A glutamate touched by three binder side chains marked the site on the thioredoxin domain of Saccharomyces cerevisiae dolichyl-diphosphooligosaccharide--protein glycosyltransferase subunit 3.

Target sequence: LKLANKSPKKIIPLKDSSFENILAPPHENAYIVALFTATAPEIGCSLCLELESEYDTIVASWFDDHPDAKSSNSDTSIFFTKVNLEDPSKTIPKAFQFFQLNNVPRLFIFKPNSPSILDHSVISISTDTGSERMKQIIQAIKQ

Starting 85-residue minibinder: SAEEPARRRKKILNGLAEKYKKGEFTEEDFQNMFFLVKLFVNQSLPNKGIPLTKEELKKGLKEYEEIFSKIGGPVAERLYKELYQ

Predicted structure:
């Protein structure tokens, strides 16, 4: 999870070579939030485009409130990751098939000590307007 | 506009059909096609975030039937079988 500290936006990109290692339990005292999105124009996902800046804002706000990446009431850290389908004419990120995604955007939370990478929680992404959606996502993450 | 994304989606699937005609169609190409078709159909319908019924999936797939006919029977048959699972 050292990669989060090296990212300009503190969002770890999930590459084909690393996403399994990053997301798979155990990750000692760390929850991992993963955004699966597709900003390629061919997909036509307007929600993905709106959520792009919203996710950046959520992550920046989190680290403003938690400079050491730890949650407010524990030694547990929260790290943020993303995989983006930018060009479907090229290689499609393997994480989409690995999790058998049918739609985008998707937000998952991975627990530190879950029994497997497939035992993740899903954060609902509302169709409400941006600021209300961000509040709902932040609230879901804090729980 | 809605016409431009639809044109781009068909262009991508036509590219995969061309790979099939050239004998260059791999298992990875099938898996990419399977994922892209699921995503394109889901994003083209108004029921965002809700799993598609088989009838909604059928309706969404109509737009691409001409392209699937170019890929060949066994590949198209497998695609339909896996989509309706």
């Amino acid at each position: 999870l050292k990669l989060a500290n090296k990212s300009p936006k503190k969002i770890i990109p999930l590459k084909d070579s690393s996403f399994e290692n990053i997301l798979a339990p155990p990750h000692e005292n760390a929850y991992i939030v993963a955004l699966f999105t597709a900003t390629a124009p061919e997909i036509g996902c307007s929600l993905c485009l709106e959520l792009e800046s919203e996710y950046d804002t959520i992550v920046a706000s989190w680290f403003d409130d938690h400079p050491d990446a730890k949650s407010s009431n524990s030694d547990t850290s929260i790290f943020f990751t993303k995989v983006n389908l930018e060009d479907p004419s090229k290689t499609i990120p393997k994480a989409f098939q690995f999790f058998q995604l049918n739609n985008v955007p998707r937000l998952f939370i991975f627990k530190p000590n879950s029994p497997s990478i497939l035992d993740h929680s899903v954060i609902s992404i509302s169709t409400d307007t941006g600021s209300e959606r961000m509040k709902q996502i932040i609230q879901a993450i804090k729980q | 506009s809605a016409e431009e994304p639809a044109r781009r989606r068909k262009k991508i699937l036509n590219g995969l059909a061309e790979k099939y005609k050239k004998g260059e169609f791999t298992e990875e190409d099938f898996q990419n096609m399977f994922f892209l078709v699921k995503l394109f159909v889901n994003q083209s319908l108004p029921n965002k975030g809700i799993p598609l019924t088989k009838e909604e999936l059928k309706k969404g797939l109509k737009e691409y039937e001409e392209i699937f006919s170019k890929i060949g029977g066994p590949v198209a048959e497998r695609l339909y079988k896996e989509l309706y699972q």

The binder's first helix met this glutamate, Glu42, while its second lay across the target's nonpolar Ile43, Pro88, Ile92 and Phe96 and polar Gln97, Asn102 and Asn103. All structures and mutational effects were computed predictions, not measurements. Each step modified the baseline, the best design up to that point.

## Step 1: Positions 32 and 39

Asn32Ile + Leu39Asn altered the second helix, where Asn32 had touched target Ile92 and Leu39 had rested against target Ile43, Asn103 and Val104. The pair was predicted to be harmful and was discarded. No reliable binding arrangement emerged, perhaps because a polar amide suited leucine's largely nonpolar surroundings poorly.

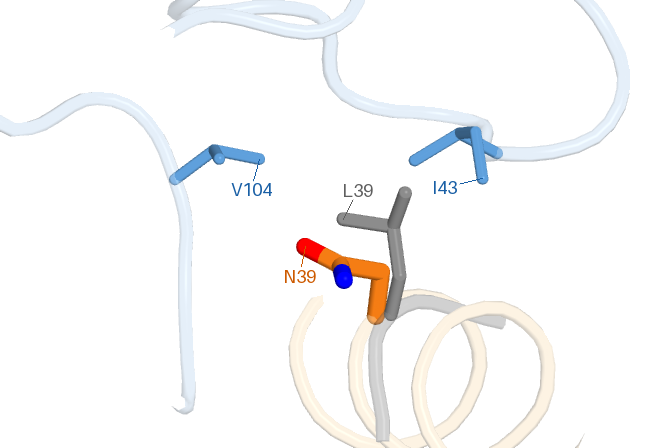
Leu39Asn near Ile43 and Val104, with the old binder overlaid on the new pose (old side chain gray, new orange, target residues blue). Here and below, any dashes link polar atoms that lie close in one sampled model; only those that persist from model to model count as bonds in the text.

## Step 2: Positions 35, 48 and 49

Phe35Trp + Lys48Ser + Gly49Ser enlarged a second-helix ring that had contacted target Ile92, Phe96 and Leu101, and changed two peripheral residues. The set was predicted to be harmless, but without a gain it was not kept. Tryptophan met target Gln97, Gln100 and Leu101, suggesting that extra bulk was accommodated by changing partners.

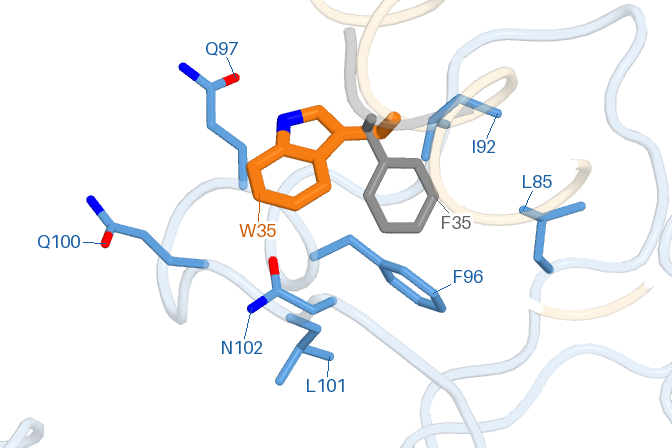
Phe35Trp among target residues including Ile92, Phe96, Gln97, Gln100 and Leu101.

## Step 3: Positions 39 and 42

Leu39Met + Asn42His replaced the leucine beside target Ile43 and a second-helix asparagine that had grazed target Asn102 and Asn103. This was predicted to be harmless, and the baseline stood. Histidine made no lasting contact, while methionine still reached target Ile43 and Asn103, plausibly because it was flexible and hydrophobic.

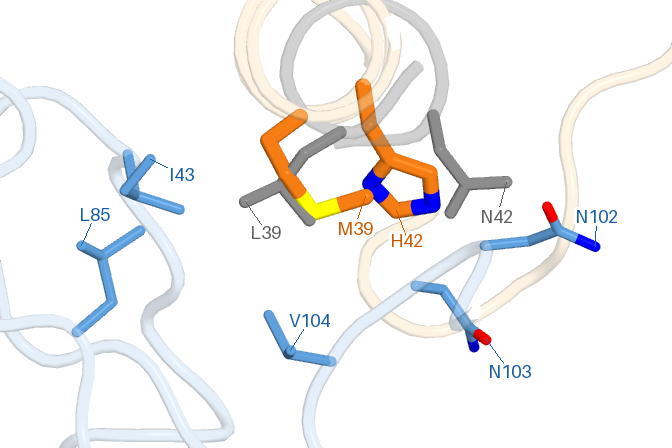
Leu39Met + Asn42His near target Ile43, Asn102, Asn103 and Val104.

## Step 4: Positions 8, 9 and 48

Arg8Tyr + Arg9Tyr + Lys48Leu removed a noncontacting lysine and both first-helix arginines at target Glu42, whose backbone Arg9 had hydrogen-bonded. Predicted to be harmful, the set was dropped. The binder could not be placed confidently, possibly because rigid rings fitted poorly where flexible chains had lain.

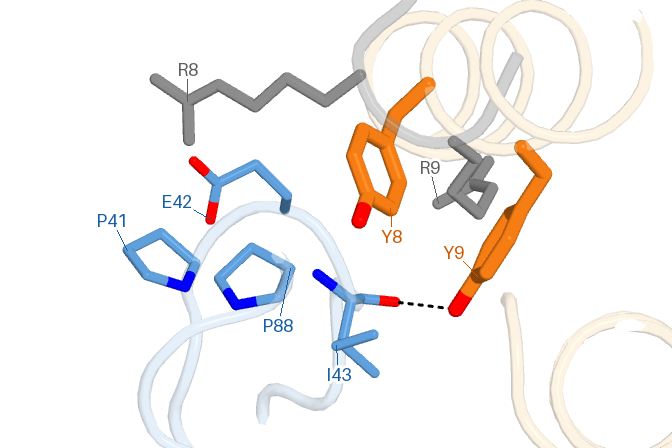
Arg8Tyr + Arg9Tyr beside target Pro41, Glu42, Ile43 and Pro88.

## Step 5: Positions 8 and 49

Arg8Tyr + Gly49Asn changed one arginine at target Glu42 and a loop glycine that had brushed target Asn103. The pair was predicted to be harmful and was set aside. Placement was uncertain even with Arg9 intact, which pointed to either the tyrosine ring or the loss of glycine's backbone freedom.

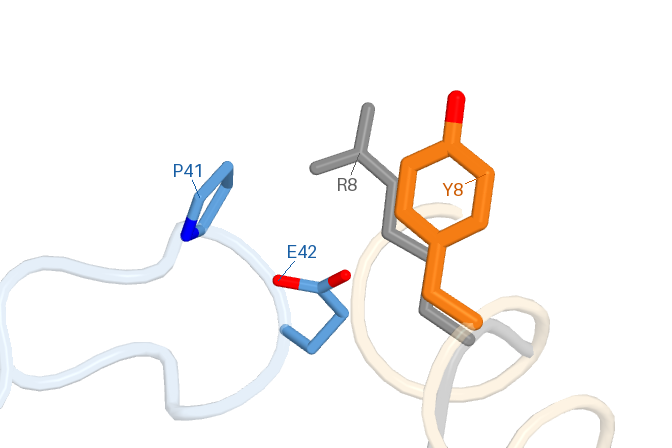
Arg8Tyr beside target Pro41 and Glu42.

## Step 6: Positions 25 and 37

Phe25Leu + Val37Ile affected a loop residue and a second-helix residue, neither in sustained contact with the target. These mutations were predicted to be harmless and were not retained. Both positions stayed off the interface, a likely reason for the tolerance, although contacts appeared elsewhere, including binder Phe35 with target Leu85.

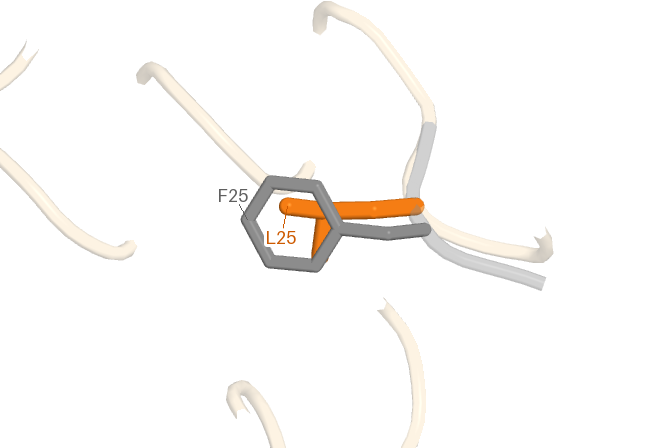
Phe25Leu, with no target residue close enough to draw.

## Step 7: Positions 5 and 31

In Pro5Val + Gln31Asn, the first-helix proline had skimmed target Pro41 and Glu42, and the second-helix glutamine had leaned on target Gln97. The pair was predicted to be harmless, leaving the baseline in place. Val5 remained marginal, and Asn31 hydrogen-bonded to Gln97 through its own backbone, which presumably required no long side chain.

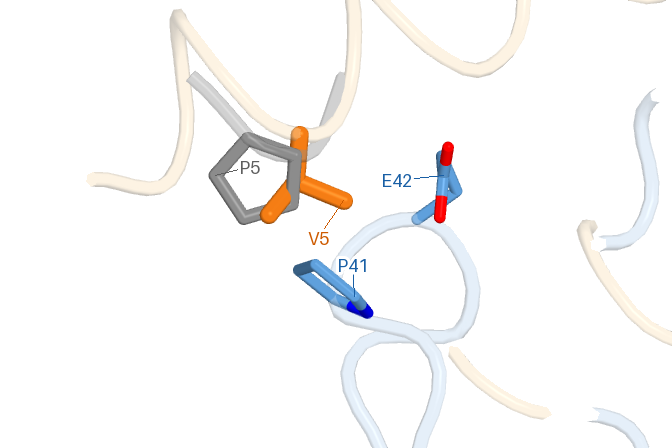
Pro5Val near target Pro41 and Glu42.

## Step 8: Positions 8 and 31

Arg8Ala + Gln31Asn shortened side chains that had touched target Glu42 and Gln97, respectively. The shortening was predicted to be harmless and was not adopted. Ala8 still met Glu42, while Asn31 scarcely reached Gln97. A positive charge at position 8 thus seemed dispensable, despite the neighbouring acid.

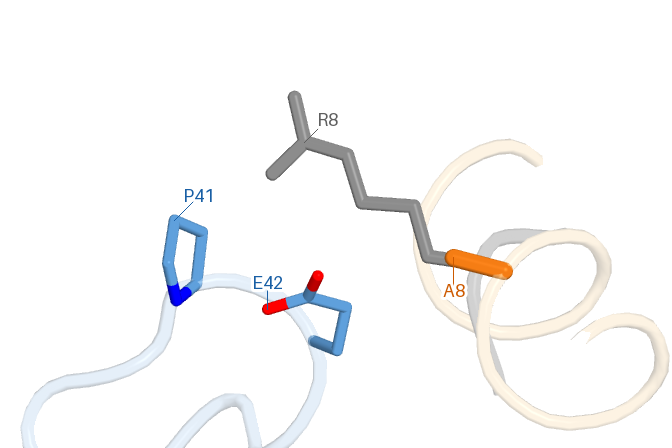
Arg8Ala beside target Pro41 and Glu42.

## Step 9: Positions 5, 36 and 39

Pro5Gly + Leu36Ser + Leu39Val changed the marginal proline and two second-helix leucines, Leu36 against target Pro88 and Ile92, and Leu39 against target Ile43, Asn103 and Val104. The combination was predicted to be harmful and was rejected. No dependable complex resulted. Reduced hydrophobic coverage was a plausible cause, though no mutation was tested alone.

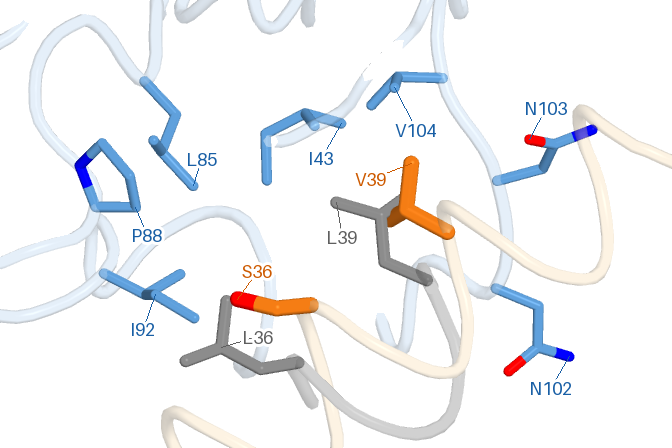
Leu36Ser + Leu39Val among target residues including Ile43, Pro88, Ile92 and Val104.

## Step 10: Positions 8 and 35

Arg8Met + Phe35Val replaced an arginine at target Glu42 and the ring against target Ile92, Phe96 and Leu101. The pair was predicted to be helpful and entered the baseline. Met8 touched target Pro41 as well as Glu42, and Val35 met target Ile92, Phe96 and Gln97. Binder Leu39 now reached Phe96, while binder Arg9 and Asn42 gained hydrogen bonds to the target backbone at Ile43 and Asn102, respectively. Methionine may have suited the nonpolar proline ring, or valine may have let the helix settle closer; their contributions were not separated.

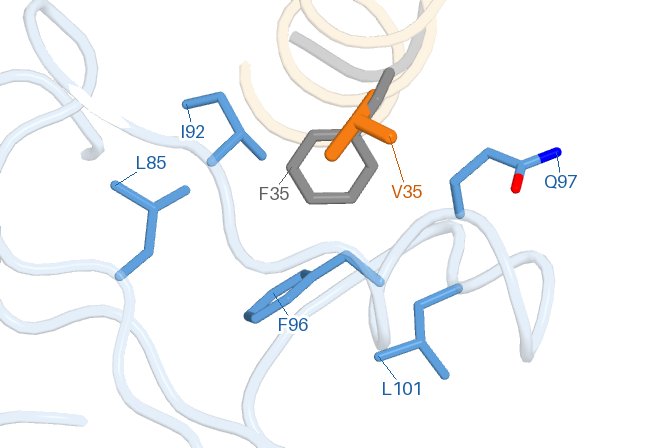
Phe35Val near target Leu85, Ile92, Phe96, Gln97 and Leu101.

## Step 11: Positions 18, 71 and 81

Glu18Asp + Ile71Leu + Lys81Glu altered noncontacting residues in the first, third and fourth helices. Together they were predicted to be harmless, and the baseline was unchanged. Some contacts shifted elsewhere, but all three stayed off the target, probably explaining why even a charge reversal was tolerated.

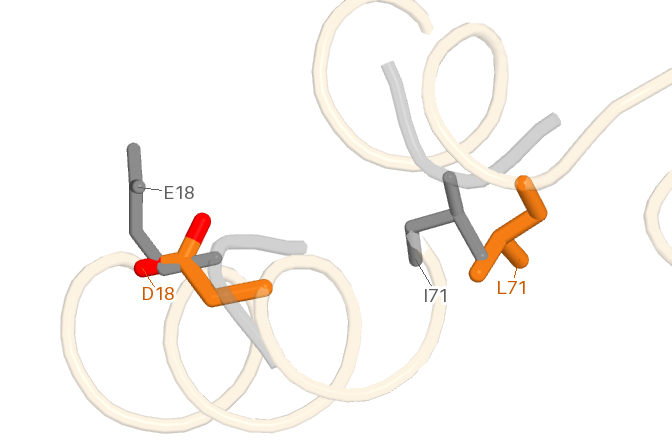
Glu18Asp + Ile71Leu, with no target residue within drawing range.

## Step 12: Positions 5 and 42

Pro5Val + Asn42Gly replaced the marginal proline and the asparagine that had bonded to the backbone of target Asn102 and touched Asn103. The pair was predicted to be slightly harmful and was not kept. Gly42 only grazed Asn103, and binder Lys38 lost its hydrogen bond to Asn102, although binder residues 50 to 52 gained contacts. Since Pro5Val had been tolerated in step 7, glycine was the likelier cause.

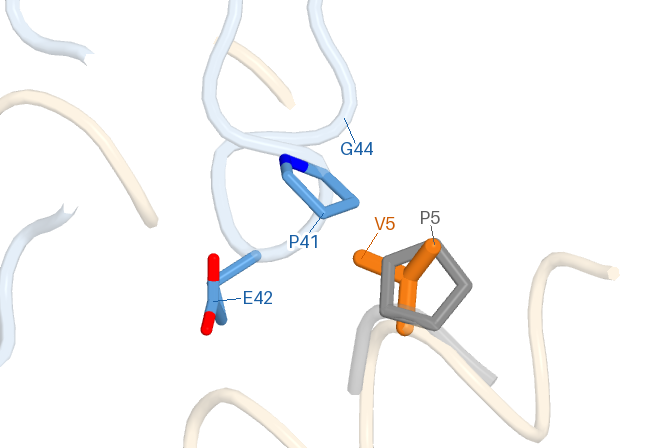
Pro5Val near target Pro41, Glu42 and Gly44.

## Step 13: Position 12

Ile12Val trimmed one carbon from a first-helix residue lying against target Glu42 and Pro88. It was predicted to be slightly helpful and was carried forward. Valine kept both partners, and binder Glu28 formed a salt bridge with target Lys94. The local contacts did not explain the gain, though the binder may have shifted subtly.

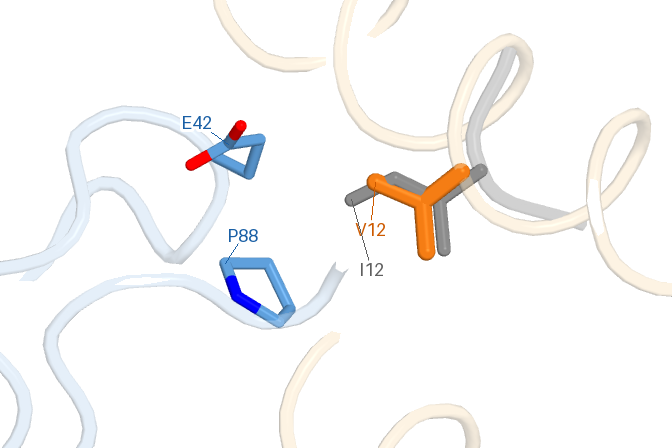
Ile12Val beside target Glu42 and Pro88.

## Step 14: Positions 8, 28 and 35

Met8Tyr + Glu28Trp + Val35Ile enlarged the methionine at target Pro41 and Glu42, the second-helix glutamate paired with target Lys94, and the valine at target Ile92, Phe96 and Gln97. The set was predicted to be very harmful and was discarded. Tyr8 lacked the Pro41 contact, Trp28 touched target Thr91 and Lys94 without a salt bridge, and Ile35 kept valine's partners. Hydrogen bonds to target Gln97 and Asn102 disappeared, suggesting that the combined bulk disturbed the fit.

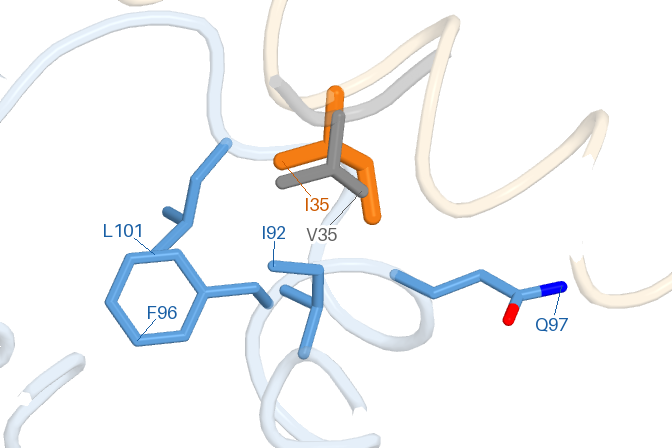
Val35Ile near target Ile92, Phe96, Gln97 and Leu101.

## Step 15: Positions 9, 39 and 43

Arg9Trp + Leu39Thr + Gln43Val changed three binder residues around target Ile43. Arg9 had bonded to the target backbone there and at Glu42, Leu39 had also covered target Phe96, and second-helix Gln43 had hydrogen-bonded to target Asn103 and the Val104 backbone. Predicted to be very harmful, the set was dropped. No trustworthy placement remained, probably reflecting the joint loss of hydrogen bonds and nonpolar packing.

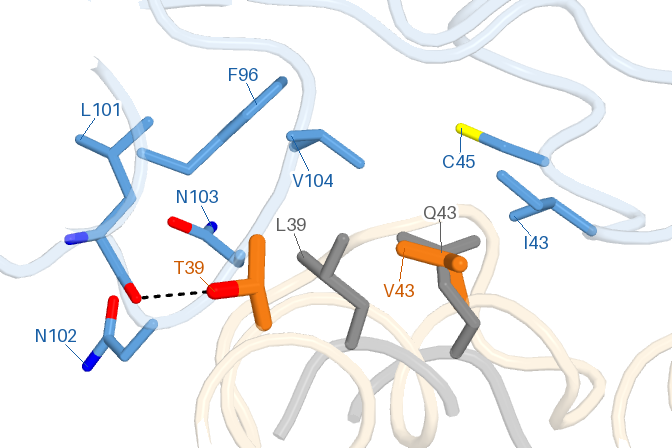
Leu39Thr + Gln43Val among target residues including Ile43, Cys45, Phe96, Asn103 and Val104.

## Step 16: Position 38

Lys38Leu replaced a second-helix lysine that had touched and hydrogen-bonded to target Asn102. The mutation was predicted to be slightly harmful, so lysine stayed. Leucine kept the contact but had no side-chain donor, a likely source of the penalty. Binder Val12 also lost its contacts, and binder Glu28 its salt bridge.

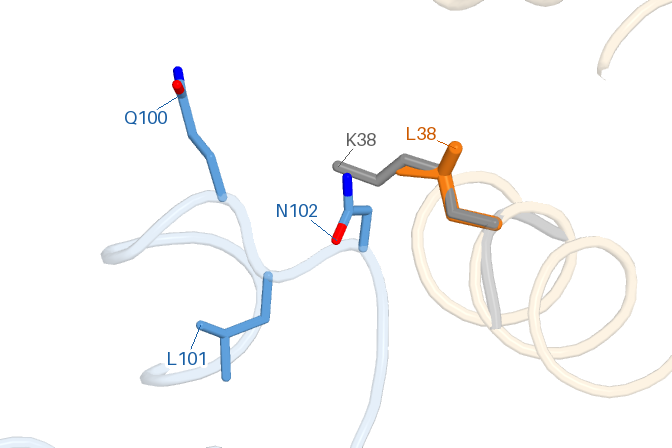
Lys38Leu near target Gln100, Leu101 and Asn102.

## Step 17: Positions 5, 12 and 40

Pro5Thr + Val12Lys + Phe40Arg changed the marginal proline, the valine at target Glu42 and Pro88, and a second-helix ring on target Ile43. This combination was predicted to be very harmful and was rejected. The binder's position became uncertain, perhaps because long, charged side chains were costly to bury against Pro88 and Ile43.

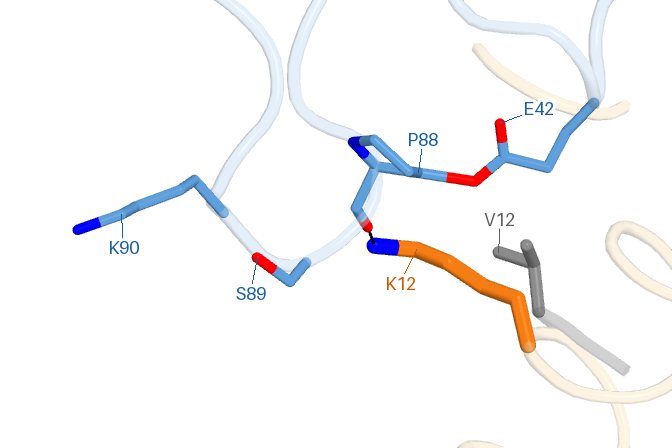
Val12Lys near target Glu42, Pro88, Ser89 and Lys90.

## Step 18: Positions 18, 34 and 46

Glu18Asp + Phe34Val + Pro46Ile altered one first-helix and two second-helix residues, none in persistent contact with the target. The set was predicted to be helpful and was adopted. Only Ile46 reached the target, brushing Asn103. Binder Phe40, Gln43 and Leu52 gained contacts with target Glu42, Gly44 and Asn103, respectively, while others, including the Glu28 salt bridge, were lost. Removing a helical proline may have relaxed the backbone, but direct contacts did not explain the result.

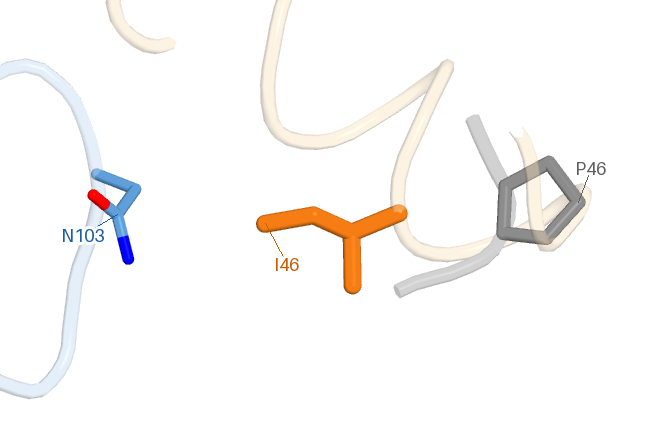
Pro46Ile beside target Asn103.

## The resulting design

The best design came from step 18 and carried Arg8Met + Ile12Val + Glu18Asp + Phe34Val + Phe35Val + Pro46Ile. It was predicted to be far better than the start, with moderate confidence in its modelled interface.

Final sequence: SAEEPARMRKKVLNGLADKYKKGEFTEEDFQNMVVLVKLFVNQSLINKGIPLTKEELKKGLKEYEEIFSKIGGPVAERLYKELYQ

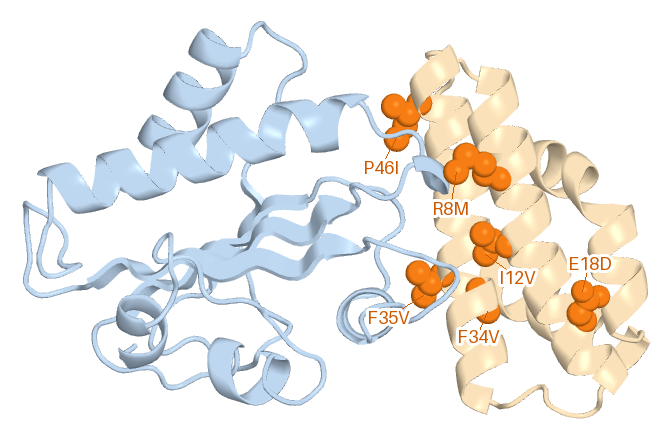
The final complex, with the target pale blue, the binder pale orange and side chains differing from the start as orange spheres.

## What the predictions favored

The predictions favored a hydrophobic second-helix face, with binder Val35, Leu36, Leu39 and Phe40 covering target Ile43, Pro88, Ile92 and Phe96. Methionine was tolerated at position 39, and position 35 needed no ring. On the first helix, they favored methionine at 8 and a small nonpolar residue at 12 around target Glu42, with Arg9 bonding to the target backbone. Polar residues suited the rim: Gln31 at target Gln97, Lys38 and Asn42 near target Asn102, and Gln43 at target Ile43 to Cys45.

The predictions disfavored tyrosine at binder position 8, aromatic rings at 9, short polar or beta-branched residues at 39, serine at 36, positive charges at 12 and 40, and loss of side-chain hydrogen bonding at 38, 42 or 43. Only Ile12Val and Lys38Leu were tested singly, so the other preferences remained inferences from combined mutations.